# A helical minibinder against a ChrR-like cupin domain

The target was a ChrR-like cupin domain-containing protein from Micromonosporaceae. All structures and outcomes described here are computed predictions, and none has been checked at the bench.

Target sequence: MDRLTMLDSAEIDRLPWWPVPGCPGVAAKDLWSAGDQHDALISYRPGCCTPGRPHLTAHQHIWVVAGSAMIAGRTAAAGSYLHVPPRTAHPITAGPQGCLLLQIHRPLPHGGEHPPTLG

Starting binder: MTEKQRKKLERIEREQDRLSSEVRRLKREILDSEGDPEERKRLQKEAYAALQEKAEVNEIKEIFVVAVEESQ

A model of the two together, with the target as the first chain:
Amino acid sequence: MDRLTMLDSAEIDRLPWWPVPGCPGVAAKDLWSAGDQHDALISYRPGCCTPGRPHLTAHQHIWVVAGSAMIAGRTAAAGSYLHVPPRTAHPITAGPQGCLLLQIHRPLPHGGEHPPTLG
Amino acid sequence: MTEKQRKKLERIEREQDRLSSEVRRLKREILDSEGDPEERKRLQKEAYAALQEKAEVNEIKEIFVVAVEESQ
């Protein structure tokens, strides 16, 4: 359907933050989704955390947009990138300035291998 | 995968598509409601509920897919 989605900074600012259930001080802003894929901004107040429960079938890609966080036992400052494979715990605790993350969630296709899709 | 399993997966995926479309519509309406705080608040509640339902359906699909793969 849509081949290109763009949200400029003003549009992103106007989208709401929704609390992440069970994670006080952590909120998400949905940028894009299709099926079970999604891209979101995740905002953490200083010291706030998420448990990083393993995803059974999904890869996540995480970019630290601002601030810093302890992710899976390592400190990640703005500009850091992480790839989280399926079945991998990734607890996140925001640093003293909080953090803003871009999270890209990509479940593996079900049913095993597929031939390349053309057109 | 059996025919029954395939049909169940198709039903799950149709529900995912319906919810994704609903979230896209609600986001567009939220962006269009800048001058109407009460309408914006109502749309945000609807979008949050749709996102929660979508997360539940996504979890159901994940459990189903893993179970099918393990049975093969």

The starting design, 72 residues long, laid two helices across the target. On the first, S20 and K27 hydrogen-bonded to the target's backbone, while L31 rested against target E11, R14 and L15. The second helix brought A47, Y48 and L51 to target W18, then ran past target D36 to the loop residues L56, T57 and H110. Each variant was made from the incumbent, the best design up to that point, and compared with it.

## K27E

In the model, K27E rendered the binder less sticky toward the target. The lysine, on the first helix, had lain against target L15, formed a salt bridge with target D30 and hydrogen-bonded to the backbone of target L31. With glutamate, no reliable complex emerged. Charge reversal probably replaced attraction to D30 with repulsion and removed a hydrogen-bond donor, and K27 was retained.

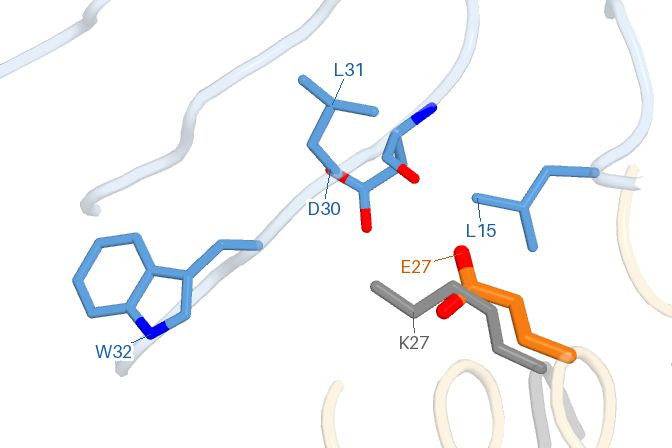
K27E beside target L15, D30, L31 and W32, with the old side chain gray, the new one orange and target residues blue. Dashes in these pictures mark polar contacts in a single prediction; only those that persist from model to model count as bonds in the text.

## K61Y

When K61Y was introduced, the predicted complex was weaker. K61, on the second helix, had formed a salt bridge with target D36, and the tyrosine variant could not be placed with confidence. A neutral aromatic ring cannot supply that ion pair, which may explain the loss. The edit was dropped.

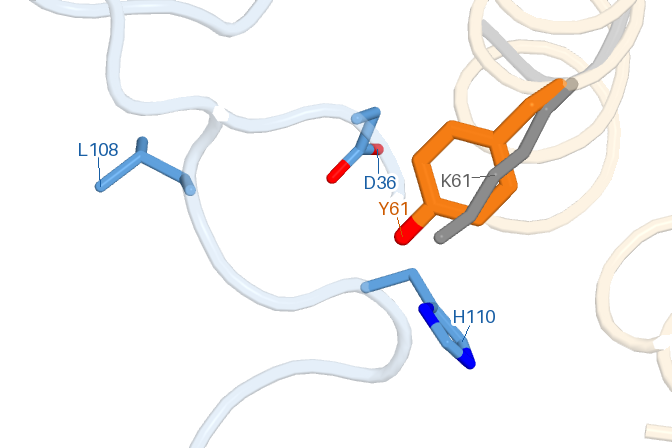
K61Y laid onto the earlier design's pose, near target D36, L108 and H110.

## E34L

Variant E34L behaved as a compromised binder in the calculation. E34, in the loop between the binder's helices, had leaned against target R14 and paired with its charge. Leucine left the binding mode uncertain, which suggests that nonpolar contact alone was a poor substitute for the salt bridge. Glutamate stayed.

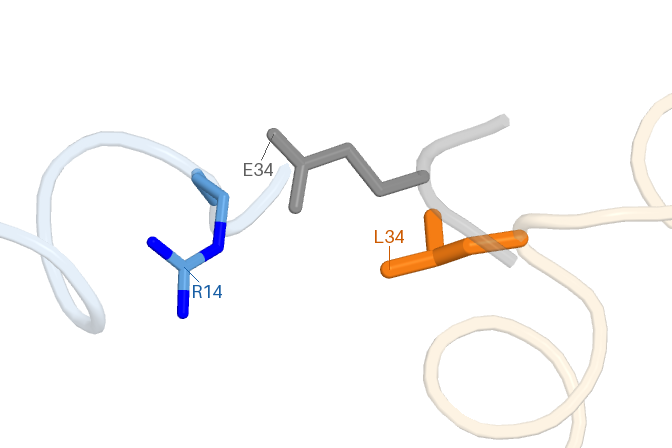
E34L next to target R14.

## K54L

Carrying K54L, the binder was predicted to be far stronger than the incumbent. On the second helix, the lysine had hydrogen-bonded to the backbone of target G35, whereas leucine only grazed target S33 and G35. Elsewhere, binder S20 gained contact with target S33, while binder L9 and I30 lost touch with target H110 and P16, respectively.

These contacts do not readily explain so large a gain. One possibility is that lysine paid more for shedding water than its hydrogen bond returned, and leucine, which also favors helices, avoided that cost. The variant became the incumbent.

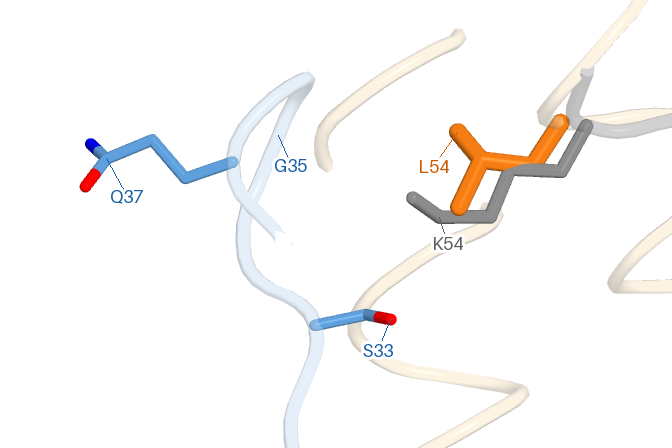
K54L near target S33, G35 and Q37.

## K61E

Set against the new incumbent, K61E was computed to be strongly negative for binding. It put an acid where lysine had paired with target D36, and no dependable pose was found. Repulsion may have contributed, but since neutral tyrosine had also lost ground, the missing positive charge is the likelier common cause. K61 remained.

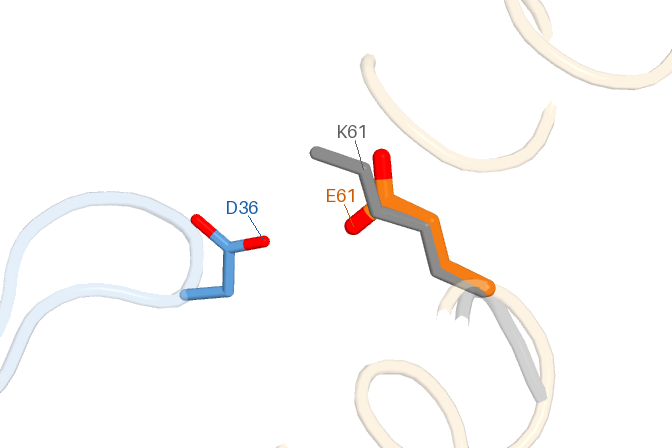
K61E laid onto the earlier design's pose, beside target D36.

## L9P

L9P made the modelled binder much less sticky toward the target. L9 had no persistent target contact in the incumbent, yet the proline variant failed to settle into a credible complex. Proline lacks the amide hydrogen needed within a helix, so it probably disturbed the first helix itself. The edit was discarded.

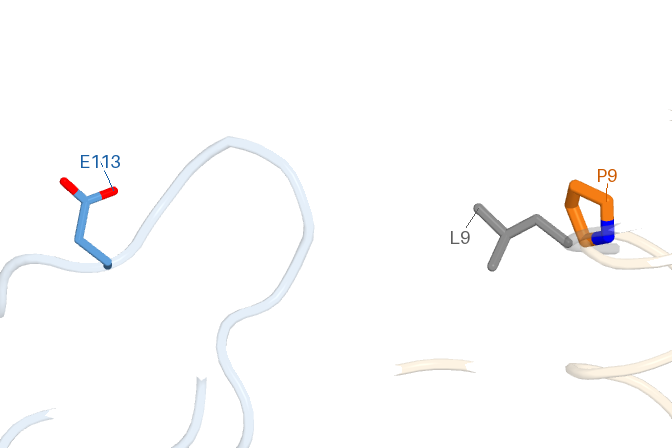
L9P with target E113.

## M1L/R24A

With M1L/R24A introduced, the complex was expected to be weaker. Neither methionine nor leucine at the binder's N-terminus held a lasting contact with the target. R24, on the first helix, had hydrogen-bonded to the backbone of target S33, and alanine made no stable contact in its place. That lost bond is a plausible cause, although the edits were not separated. Neither was kept.

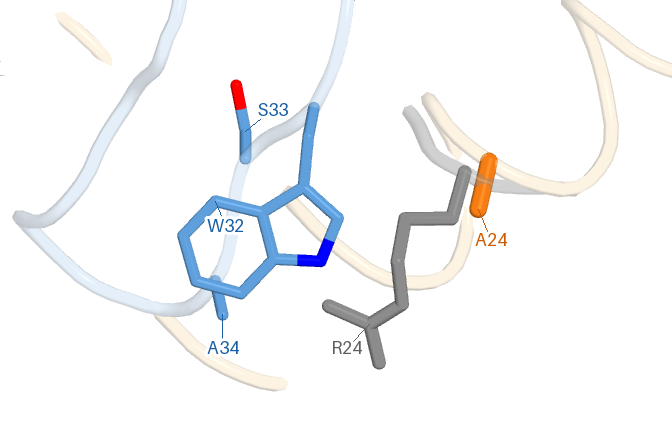
R24A near target W32, S33 and A34.

## V68T

Variant V68T was modelled as roughly equivalent to the incumbent. Near the end of the second helix, neither valine nor the similarly shaped threonine engaged the target consistently, so the added hydroxyl apparently had little to gain or lose. Binder L9 regained contact with target H110 without evident benefit, and the incumbent stood.

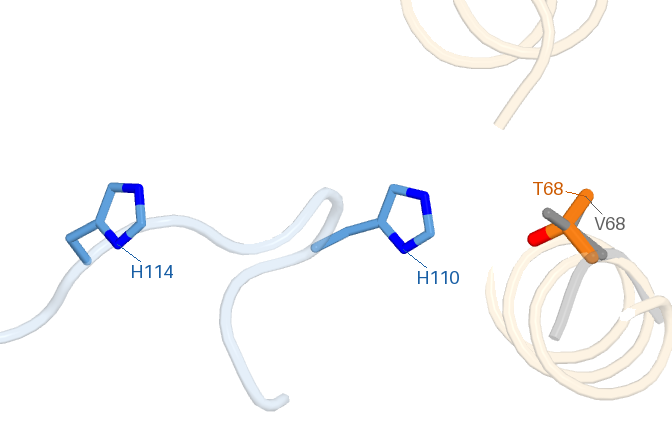
V68T with target H110 and H114.

## L31Y

Bearing L31Y, the binder was probably far weaker than the incumbent. L31, at the end of the first helix, had nestled against target E11, R14 and L15. The tyrosine variant had no convincing pose. The nonpolar stems of the two charged residues, together with L15, seem to form a seat that suits leucine better than a larger ring with a polar tip. Leucine was kept.

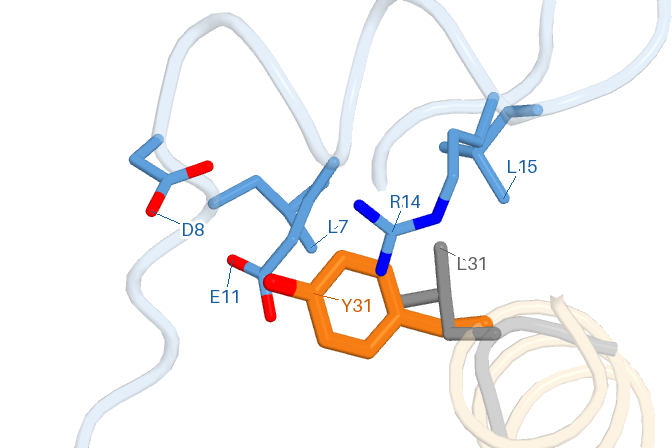
L31Y laid onto the earlier design's pose, among target L7, D8, E11, R14 and L15.

## R24E

R24E was computed to be positive for binding relative to the incumbent. Like arginine, the glutamate hydrogen-bonded to the backbone of target S33, and it added contact with target W32. It also lay near the like charge of target D30, which would ordinarily be a cost.

Binder K27, however, now lay snugly against D30. An acid one helical turn from that lysine may have helped position it, so that the local network outweighed the repulsion. R24E joined K54L in the incumbent.

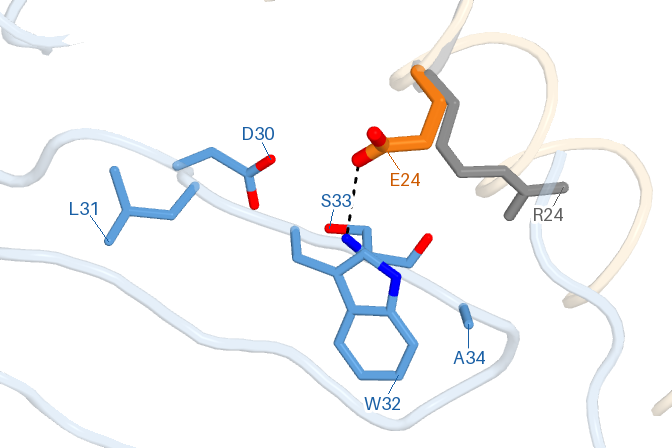
R24E beside target D30, L31, W32, S33 and A34.

## E62F

By prediction, E62F left the binder much less sticky toward the target. E62, on the second helix, had touched target L56 and hydrogen-bonded to the backbone of target L56 and T57. Phenylalanine lay against target P54, H55 and L56, but its ring could not make those bonds.

The binder also lost the salt bridge from its R28 to target E11, and the contacts of its Q44 with target P16 and its V66 with target L56. Such scattered losses suggest that E62 helped hold the whole binder in register, and it was retained.

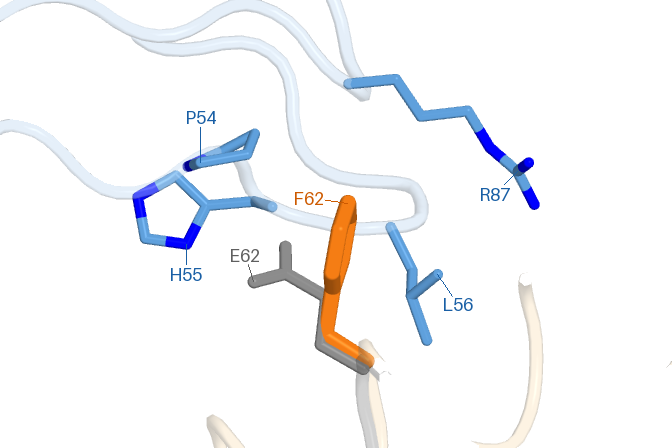
E62F near target P54, H55, L56 and R87, with the old binder laid onto the new pose.

## L31R

When L31R was introduced, the computed complex was far weaker. Leucine's contacts with target E11, R14 and L15 gave way to an unresolved binding mode. Arginine might in principle have paired with E11, but it also brought a positive charge toward R14. As with tyrosine, a longer and more polar side chain seemed ill suited to this seat, and the edit was set aside.

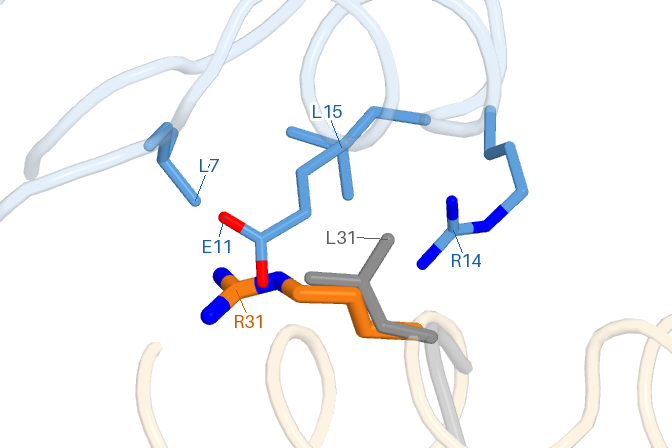
L31R laid onto the earlier design's pose, among target L7, E11, R14 and L15.

## R6T

Variant R6T performed about like the incumbent in the prediction. Position 6, early in the first helix, had no sustained target contact with either residue, which probably explains why removing a charge mattered so little. The edit was not carried forward.

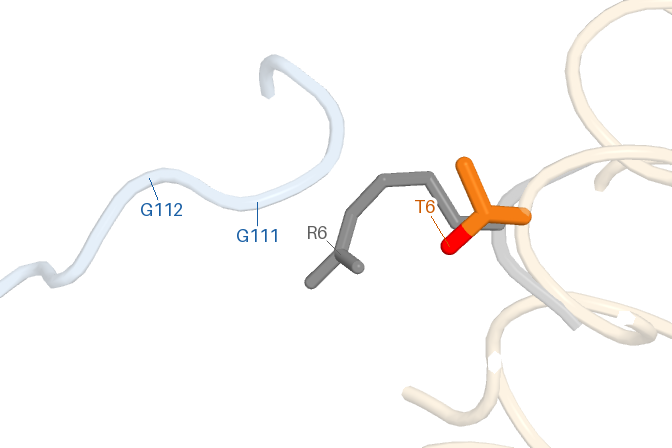
R6T with target G111 and G112.

## Y48I

With Y48I, the binder was expected to be about as strong as the incumbent. Y48, on the second helix, had rested against target W18, and isoleucine reached both W18 and target P16. Binder Q52 also met W18, while the salt bridge between binder R28 and target E11 was lost. An aliphatic side chain could apparently cover this nonpolar patch too, but without a clear advantage, tyrosine stayed.

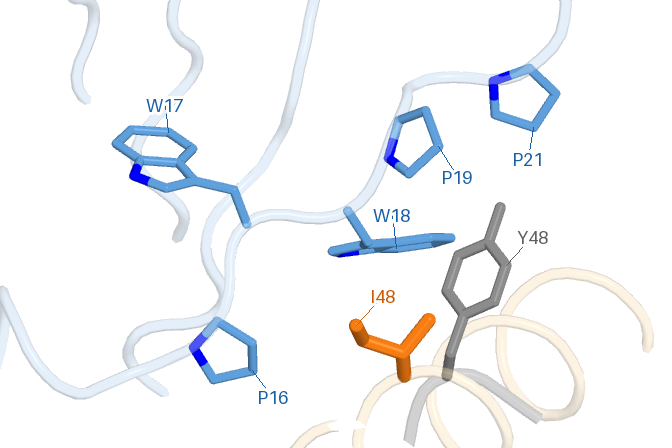
Y48I near target P16, W17, W18, P19 and P21.

## E24H/R28Y

Computed against the incumbent, E24H/R28Y was negative for binding. On the first helix, E24 had contacted target W32 and bonded to the backbone of target S33, whereas histidine merely brushed target T5. R28 had formed a salt bridge with target E11, and tyrosine instead leaned on target L7. Binder K27 also lost its snug fit against target D30. The new contacts seem to have been poor compensation, though neither edit can be blamed alone. Both were dropped.

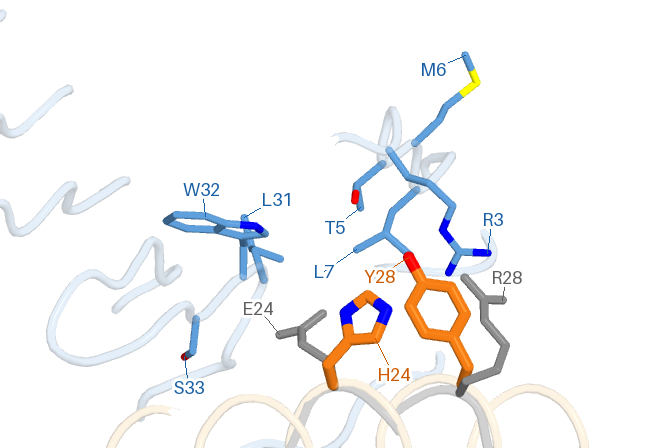
E24H/R28Y with target R3, T5, M6, L7, L31, W32 and S33.

## L31Q/K61N

L31Q/K61N rendered the binder far less sticky in the model. Neutral amides replaced both the leucine seated against target E11, R14 and L15 and the lysine paired with target D36, and no trustworthy pose resulted. Both positions had been sensitive to single edits, so either change could have been responsible. The incumbent was unchanged.

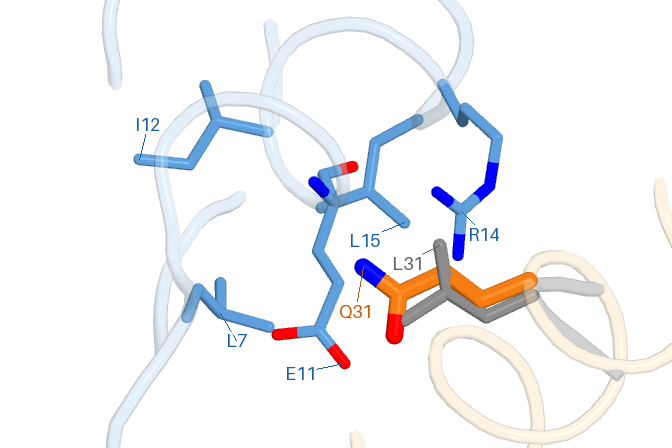
L31Q laid onto the earlier design's pose, among target L7, E11, I12, R14 and L15.

## V23I

Once V23I was introduced, the predicted complex was essentially no different. Valine and isoleucine, on the first helix, each made only glancing contact with target D30 and S33. The extra carbon appeared to find nothing useful to fill, and valine was left in place.

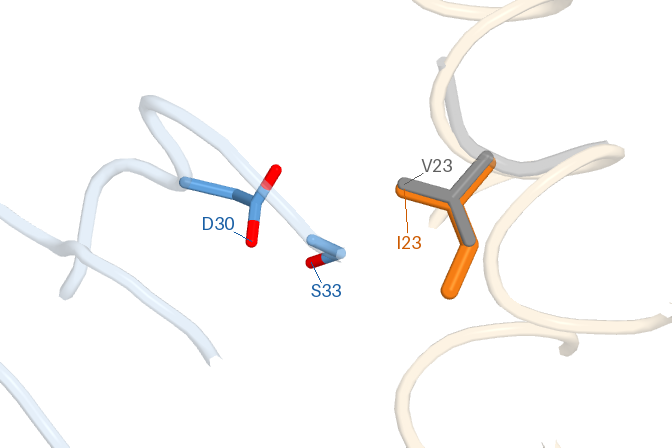
V23I near target D30 and S33.

## Q44S/A47G

Variant Q44S/A47G behaved as an improved binder in the calculation. On the second helix, Q44 had lain against target P16 and A47 against target W18. Serine now hydrogen-bonded to W18, with a backbone bond as well, while glycine only skimmed that residue. Binder Y48 gained contact with target P19 and a hydrogen bond to its backbone, binder K61 reached target H110, and binder L51 lost contact with target D30.

The smaller residues may have let the helix settle closer to the W18 loop, offsetting glycine's usual cost to helix stability. The pair entered the incumbent together, and their separate contributions are unknown.

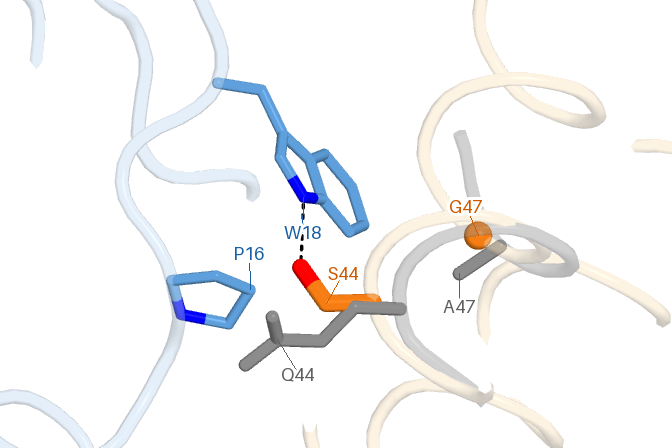
Q44S/A47G beside target P16 and W18.

## S20Q

Carrying S20Q, the binder was probably much weaker than the incumbent. S20, on the first helix, had fitted against target S33, A34 and G35 and hydrogen-bonded to the G35 backbone. The glutamine variant could not be positioned reliably. Although glutamine also forms hydrogen bonds, it was probably too long for so close an approach, and serine was kept.

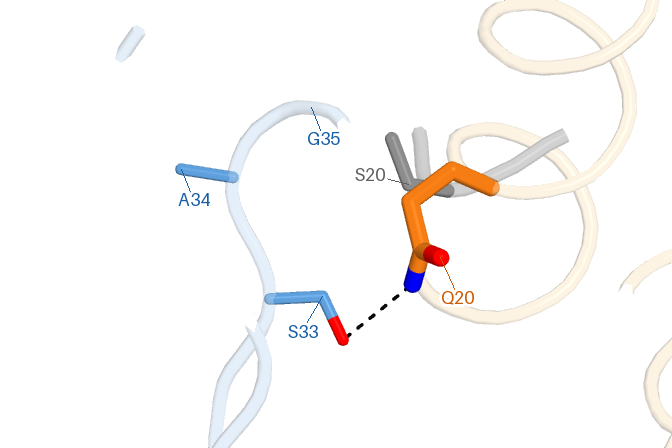
S20Q near target S33, A34 and G35.

## The final design

The best design overall carried R24E/Q44S/A47G/K54L. It was predicted to bind far better than the starting design, with a confidently modelled interface.

Final binder: MTEKQRKKLERIEREQDRLSSEVERLKREILDSEGDPEERKRLSKEGYAALQELAEVNEIKEIFVVAVEESQ

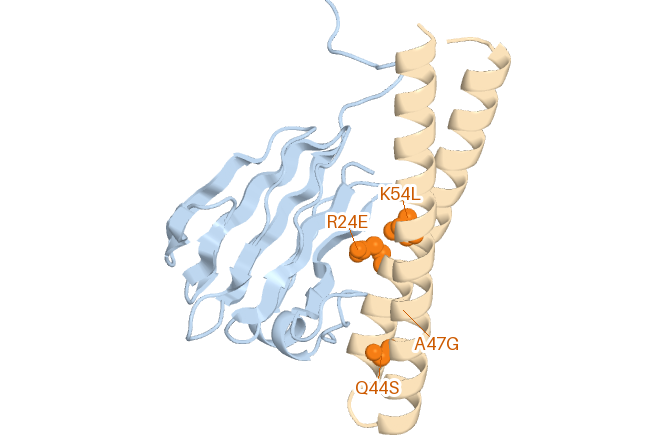
The whole final complex, with the target pale blue, the binder pale orange and the side chains that differ from the start as orange spheres.

## What this target wants from a binder

The predictions favor complementary charges at particular sites, with binder K27 facing target D30 and binder K61 facing target D36. Binder E34 was also worth keeping in the starting design, although its salt bridge with target R14 was not among the final contacts. At binder position 31, leucine was preferred to every larger or more polar residue tried against target E11, R14 and L15.

Along exposed target backbone, the models favor well-fitted hydrogen-bonding side chains: a small serine at binder position 20, and glutamates at 24 and 62. Position 54 was an exception, where leucine outdid a hydrogen-bonded lysine. Around target W18, they favor the small pair S44 and G47. Tyrosine or isoleucine served at binder position 48, though isoleucine was tried only before that pair was introduced.

The predictions argue against removing the charge at binder positions 27 or 61, lengthening position 20, putting a nonpolar ring at 62, or placing proline within the first helix. The mild edits tried at peripheral positions 6, 23 and 68 made little computed difference.